Scientist: The target is an ALF repeat-containing protein from Promicromonospora, possibly just one domain of it.

Target sequence: MAHDPVPDPEEELRVAIATILGDPGTGKAVRAAAIKALDDGTVEAMTYFLETGRWIAQYEDDHVAVATVLADPSSGVAVRRAAIEALEDGSAEALASFLETGRWIAQDEDNRVAIATILGDPGTSAALRQAAVAALEGTPEDRAYFLETGRYEVE

Starting minibinder, 64 residues: NERPLTEEESEELRRELREALAKMKTPLDSIKFLVKYYLKSPENEHEIVAEFLGNAIQEWKESD

Predicted structure:
């Protein structure tokens, strides 16, 4: 039997790390750790990054991302509360869960309150009230659209 | 105390934060400190602490 080409294990490590670097979603700390592993270039350094160092750096990136929500003056009450809860927990899982899911649930809670405030305003036109009610009956995406754009289309 | 800070109280807080941050070695250290400070601070200080946190995050993003 002819031999199949043998994969180059060291090259596979470099490709895996380069893939992480090429991902636009990769954060600054993960990028820095990936570059450091590639600059070292040893199997030991690259393996350490992929198995361990990446996740340490990912935690730093996630911590900064949650802290960014606290620093953002536009963050609503529910979003800030959920960010605080994640930071008080402090686990990698809590931070990741907030960024992936909890933030967006909390954002929708803040959006519902903002829309309700519009409904409670005596100055709100009938057309705007109707659009606000439709948004409350819709999806989270409907509510975000109403607040960002739709409310200004009907005034 | 949840009432808004006076101008004098706000300036004192800013001075205290600047002094603490001057001791930090990296923007990441500043971020970690400010998050801890935020979590322990009363709500009426949060706007100022968040401002300093945003500045530290920007410095971290701009570093290397």
């Amino acid at each position: 039997m002819a031999h199949d080409p043998v994969p180059d294990p060291e090259e596979e490590l470099r490709v895996a790390i380069a893939t992480i670097l090429g991902d636009p979603g990769t954060g600054k700390a993960v990028r820095a750790a990936a570059i450091k592993a590639l600059d070292d270039g040893t199997v030991e350094a690259m393996t350490y990054f992929l198995e361990t160092g990446r996740w340490i750096a990912q935690y730093e990136d996630d911590h900064v991302a949650v802290a960014t929500v606290l620093a953002d003056p536009s963050s609503g009450v529910a979003v800030r509360r959920a960010a605080i809860e994640a930071l008080e927990d402090g686990s990698a899982e809590a931070l990741a869960s907030f960024l992936e899911t909890g933030r967006w649930i909390a954002q929708d809670e803040d959006n519902r309150v903002a829309i309700a405030t519009i409904l409670g305003d005596p100055g709100t036109s009938a057309a705007l009230r109707q659009a606000a009610v439709a948004a409350l009956e819709g999806t989270p995406e409907d509510r975000a659209y109403f607040l960002e754009t739709g409310r200004y289309e009907v005034e | 105390n949840e009432r808004p800070l006076t101008e004098e109280e706000s300036e004192e807080l800013r001075r205290e934060l600047r002094e603490a941050l001057a001791k930090m070695k990296t923007p990441l250290d500043s971020i970690k400190f400010l998050v801890k400070y935020y979590l322990k601070s009363p709500e009426n200080e949060h706007e100022i602490v968040a401002e300093f946190l945003g500045n530290a995050i920007q410095e971290w993003k701009e570093s290397d």

Where does it sit?

Colleague: On a helical surface, with target L70, I84 and L87 under binder helix 2, and target K28, V64, A67 and A71 under helix 3. All structures and outcomes here come from computation, not experiment.

Scientist: True or false: G54A, in helix 3, binds about as well as the starting design?

Colleague: True, as predicted. Glycine and alanine both only graze target A71. Binder K32 gains a salt bridge to target E60 while binder L28 and I57 lose some packing. The starting design stays.

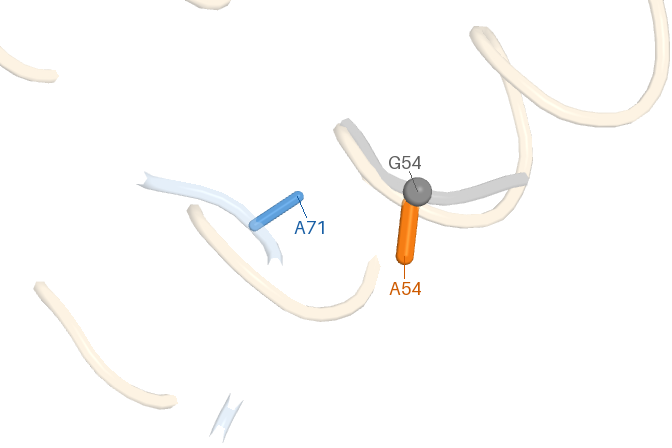
G54A beside target A71, with the old side chain gray, the new one orange and target residues blue. The close-ups each come from a single predicted structure, whose polar contacts are dashed; a bond that most other predictions lack is treated as absent in the text.

Scientist: Is I57W, in the same helix, likely to gain or lose affinity?

Colleague: Likely to lose it. Isoleucine rests on target V64, A67 and T68, whereas tryptophan yields no reliable placement. Its rings may be too bulky there.

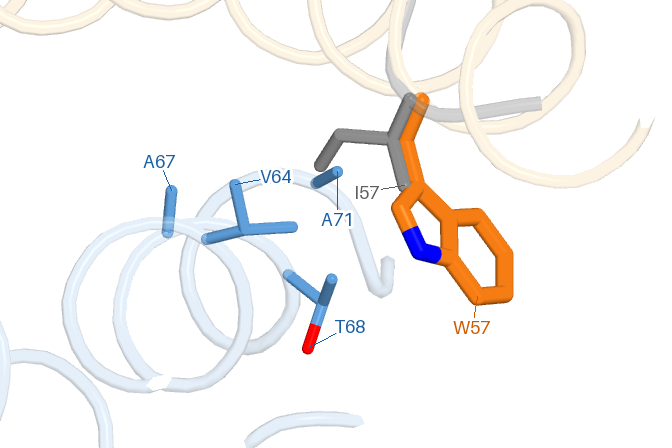
I57W with target V64, A67, T68 and A71.

Scientist: How would you characterise W60M, late in helix 3?

Colleague: Very unfavourable for predicted binding. Tryptophan lies against target K28 and V64, with a backbone hydrogen bond to K28. With methionine the docking is uncertain, suggesting a broad ring matters.

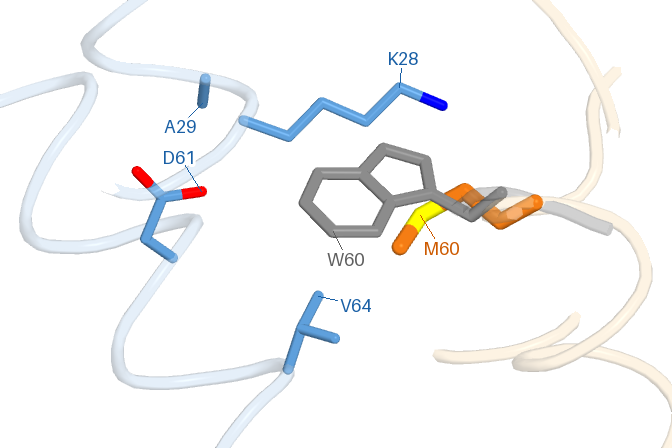
W60M with target K28, A29, D61 and V64.

Scientist: How does Y38W, in helix 2, compare with the best design so far?

Colleague: It is expected to bind more weakly. Tyrosine covers target L70 and I84, and the larger tryptophan gives no dependable binding geometry.

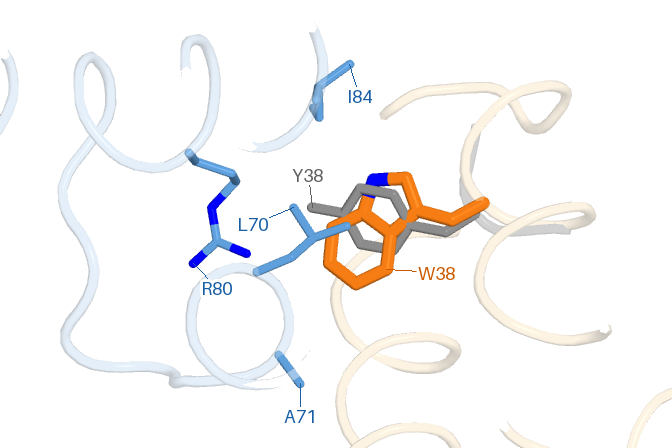
Y38W with target L70, A71, R80 and I84.

Scientist: And Y38G: good idea or bad?

Colleague: Bad; predicted binding drops, again without a trustworthy structure. Glycine has no side chain to cover target L70 and I84. Tyrosine's size seems to suit this patch better than either extreme.

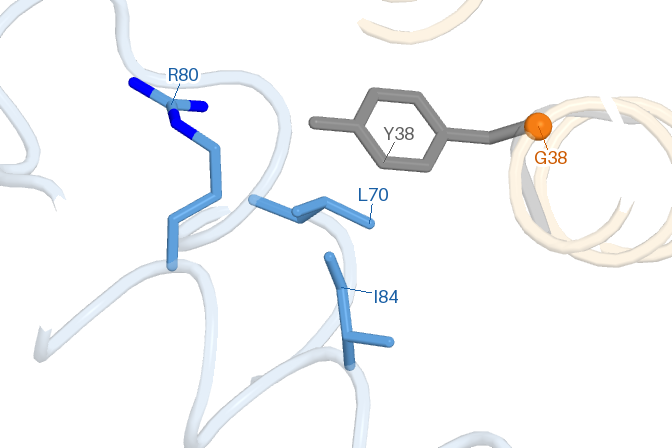
Y38G with target L70, R80 and I84.

Scientist: D64W, at the binder's tail, leaves binding about equal. True or false?

Colleague: False; it is predicted to bind worse. Aspartate only brushes target K28, and the tryptophan variant cannot be placed with confidence. So light a contact hardly explains the loss.

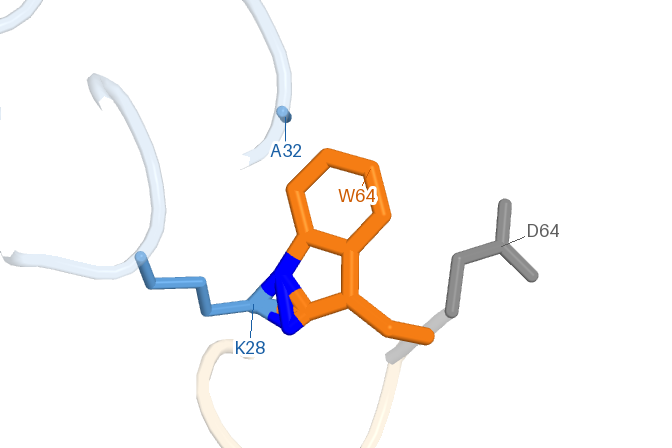
D64W with target K28 and A32.

Scientist: Should L39I, in helix 2, gain or lose affinity?

Colleague: Neither; it probably holds. Leucine meets target I84, L87 and E88. Isoleucine, equally large and hydrophobic, keeps I84 and E88, apparently enough. The starting design still stands.

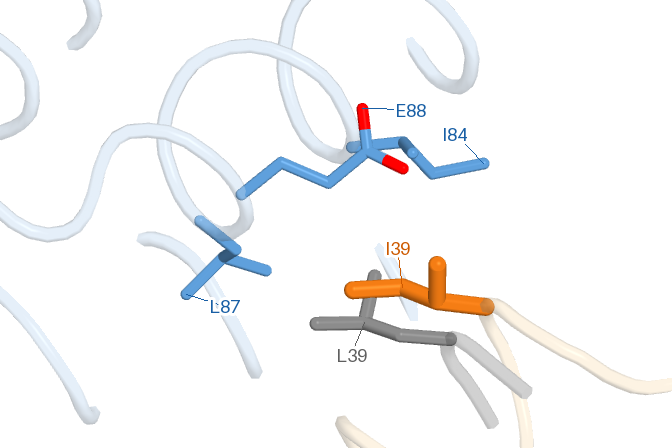
L39I with target I84, L87 and E88.

Scientist: What is the effect of A50N, in helix 3?

Colleague: Favourable: computed binding improves. Alanine scarcely reaches target L70 and A71. Asparagine nestles against A71 and hydrogen-bonds to the backbone of L70, plausibly the source of the gain. Elsewhere, binder K32 forms a salt bridge with target E60, while binder L39 leaves target I84 and binder I57 leaves target V64. This becomes the best design so far.

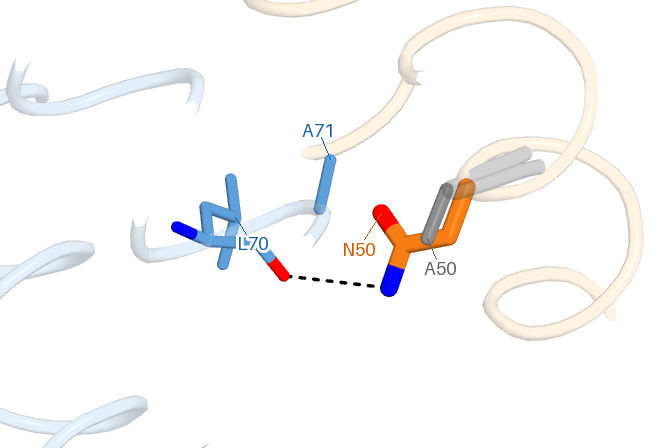
A50N with target L70 and A71.

Scientist: Describe how I57W binds on that background.

Colleague: Far more weakly, by prediction. Isoleucine now sits on target A67 and T68, and tryptophan again finds no convincing fit, consistent with crowding.

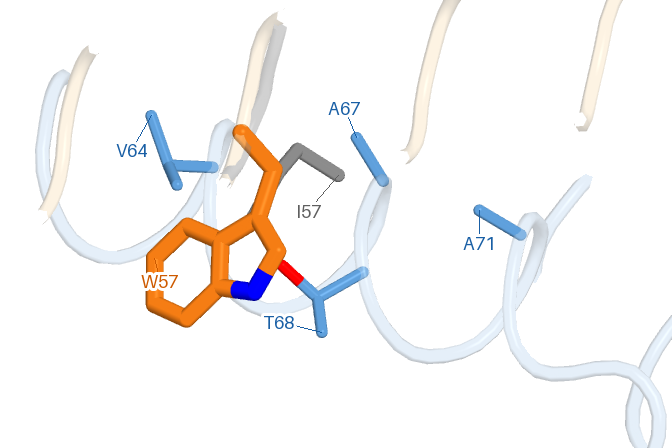
I57W with target V64, A67, T68 and A71.

Scientist: Is K61L, at the end of helix 3, a good idea?

Colleague: Yes, predicted affinity rises. Lysine skims target K28 and T68, and leucine skims only K28, so the contacts don't explain it. Removing a positive charge near that target lysine might help. The best design so far now carries A50N+K61L.

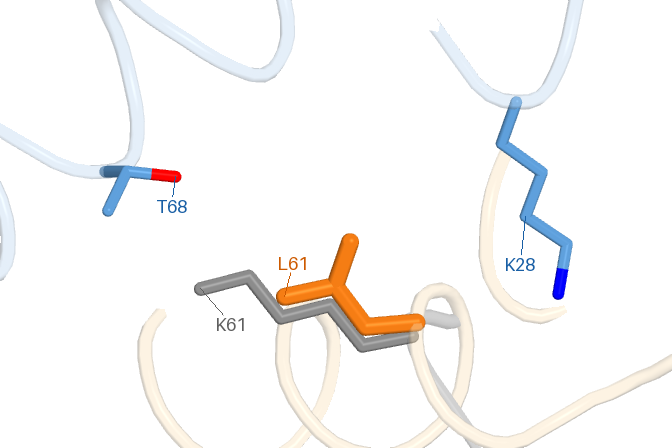
K61L with target K28 and T68.

Scientist: True or false: L39F binds about as well as that design?

Colleague: False; its predicted binding is far worse. Leucine contacts target L87 and E88, and phenylalanine adds I84. Other contacts shift: binder I31 and W60 gain target V64 and E60 respectively, but binder V35 loses target H63, L53 loses A67, and W60 loses A29. Perhaps the ring nudges the helices out of position, where the smaller isoleucine fits.

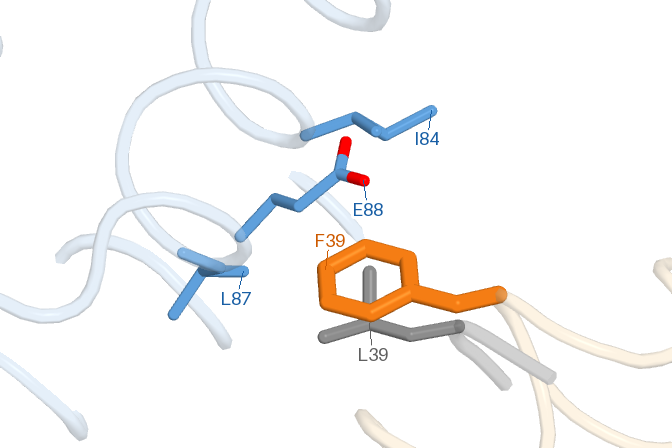
L39F with target I84, L87 and E88.

Scientist: Does W60M gain or lose affinity in this design?

Colleague: It likely loses a great deal. Methionine keeps the backbone hydrogen bond to target K28 and touches V64, but gives up tryptophan's packing against K28 and A29. A slender chain apparently cannot cover the same surface.

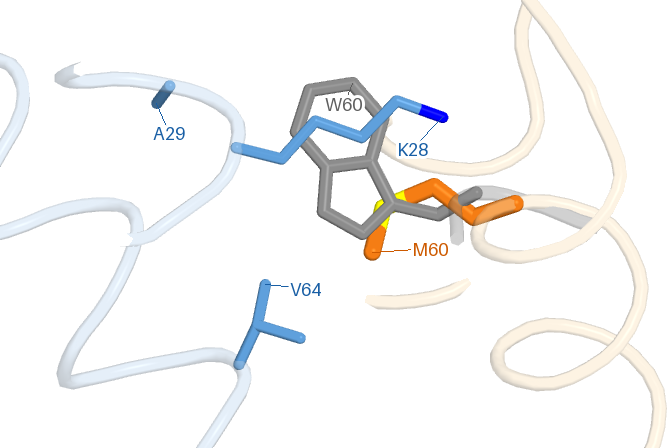
W60M with target K28, A29 and V64.

Scientist: Characterise E2P, in the binder's opening loop.

Colleague: Neutral: modelled binding is about unchanged. Neither glutamate nor proline has lasting contact with the target, and the swap is not kept.

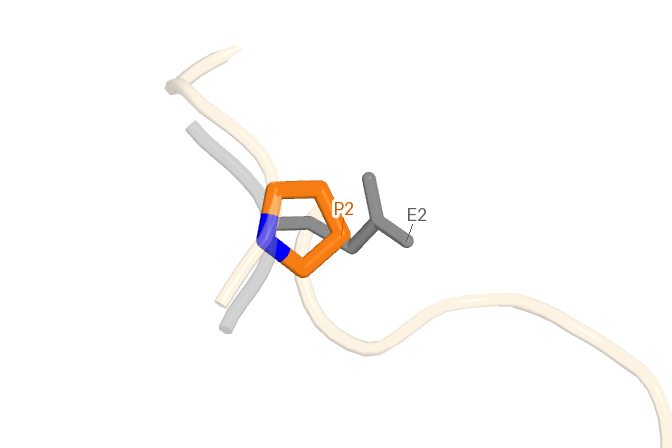
E2P, with no target residue near enough to draw.

Scientist: How does D64E compare with the best design so far?

Colleague: It is expected to bind much the same. Both acids just brush target K28, so the extra length seems to add nothing. Aspartate stays.

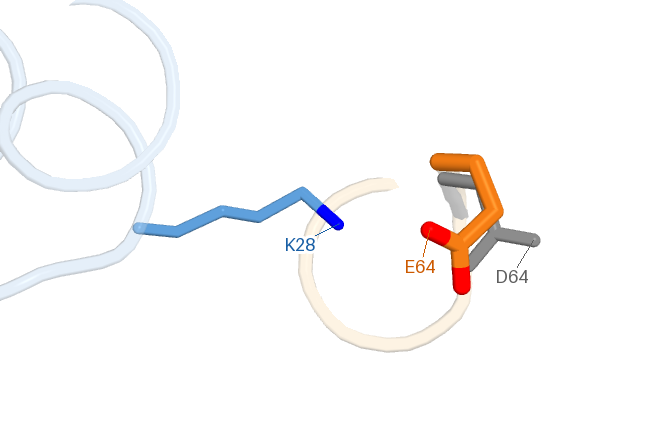
D64E with target K28.

Scientist: K32E, in helix 2: good or bad?

Colleague: Bad; predicted binding falls sharply. Lysine's salt bridge to target E60 disappears, and glutamate only grazes target H63. Repulsion between the acids is a likely cause. Binder W60 gains a hydrogen bond to target E60 but loses A29, and binder L53 loses target A67.

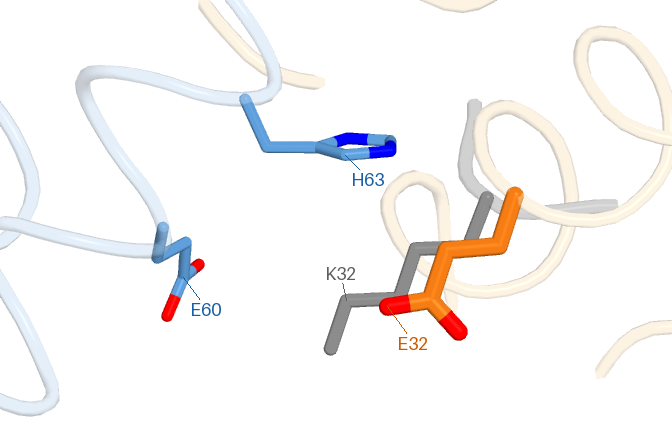
K32E with target E60 and H63.

Scientist: V35I, in the same helix, leaves binding about equal. True or false?

Colleague: False; it is computed to bind worse. Valine fits against target H63 and L87, while isoleucine keeps L87 and trades H63 for A67. There may be little room for another methyl group.

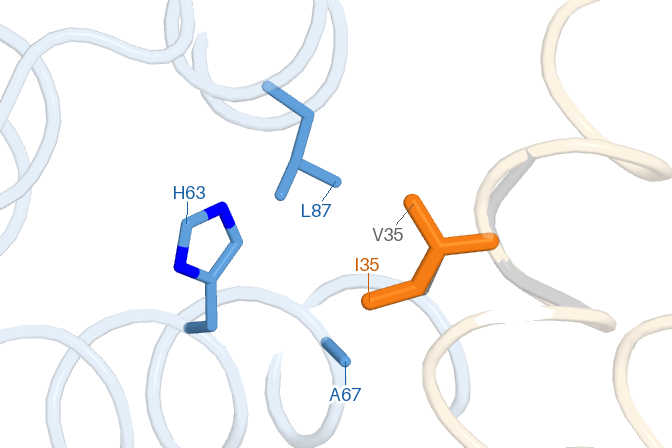
V35I with target H63, A67 and L87.

Scientist: Is L28Y, earlier in helix 2, likely to gain or lose affinity?

Colleague: Likely to gain a great deal. Leucine now hardly reaches target E60 and V64. Tyrosine lies across both, and also packs against and hydrogen-bonds to target H63. A long ring with a polar tip seems well matched to this partly polar patch. Binder I31 gains target V64, and binder W60 gains packing and a hydrogen bond with target E60, although W60 leaves target A29 and binder V35 leaves target H63. The swap is carried forward.

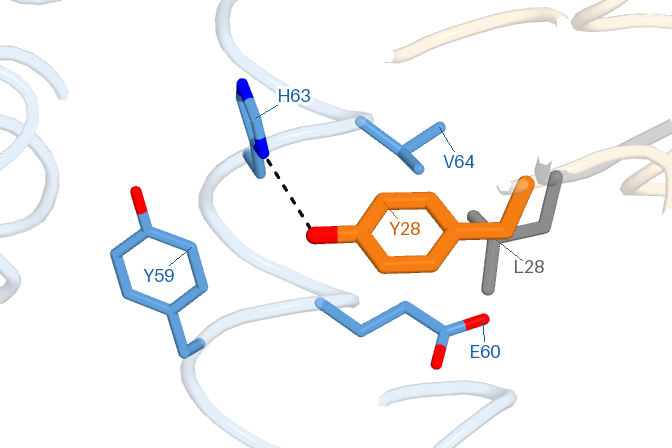
L28Y with target Y59, E60, H63 and V64.

Scientist: What effect does W60E have?

Colleague: Strongly unfavourable, the prediction says. Only the backbone hydrogen bond to target K28 survives. Tryptophan's packing on target K28, E60 and V64 goes, along with its hydrogen bond to E60. As with methionine, losing the ring probably matters, and the new charge may also repel target E60.

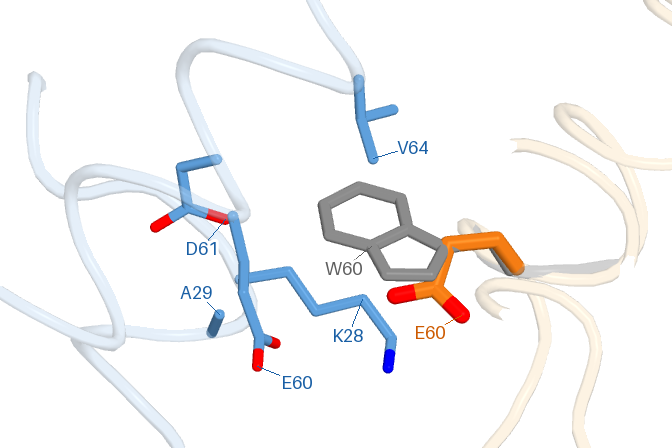
Binder W60E with target K28, A29, E60, D61 and V64.

Scientist: Which design is best overall?

Colleague: The one with L28Y+A50N+K61L. It has a confidently modelled interface and is predicted to bind far better than the start.

Final sequence: NERPLTEEESEELRRELREALAKMKTPYDSIKFLVKYYLKSPENEHEIVNEFLGNAIQEWLESD

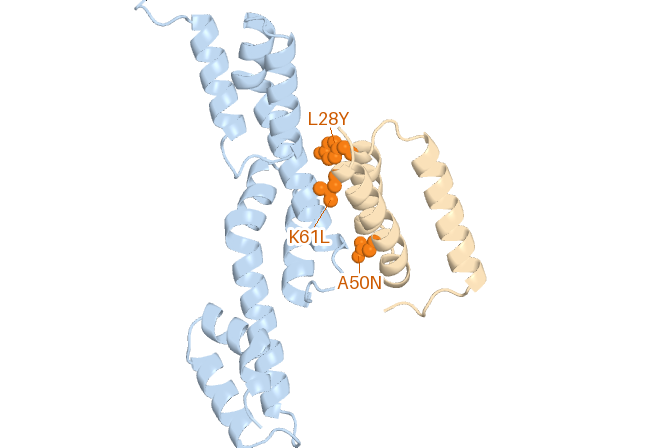
The final complex, with the target pale blue, the binder pale orange and the changed side chains as orange spheres.

Scientist: So what does this target want from a binder?

Colleague: The predictions favour aromatic side chains at particular binder positions: tyrosine at 28 over target E60, H63 and V64, tryptophan at 60 over target K28, E60 and V64, and tyrosine at 38 over target L70 and I84. Between them, they favour compact aliphatic residues: valine at 35, leucine or isoleucine at 39, and isoleucine at 57. Binder I31 and L53 add packing, though neither is varied here.

Asparagine is preferred at binder position 50, where it reaches the target's backbone, and leucine at 61, for less clear reasons. Lysine beats glutamate at 32, although in the final model it rests on target H63 and no salt bridge is evident.

The predictions argue against extra bulk at binder positions 35, 38, 39 and 57, tryptophan at 64, glycine at 38, losing the ring at 60, and placing an acid near target E60.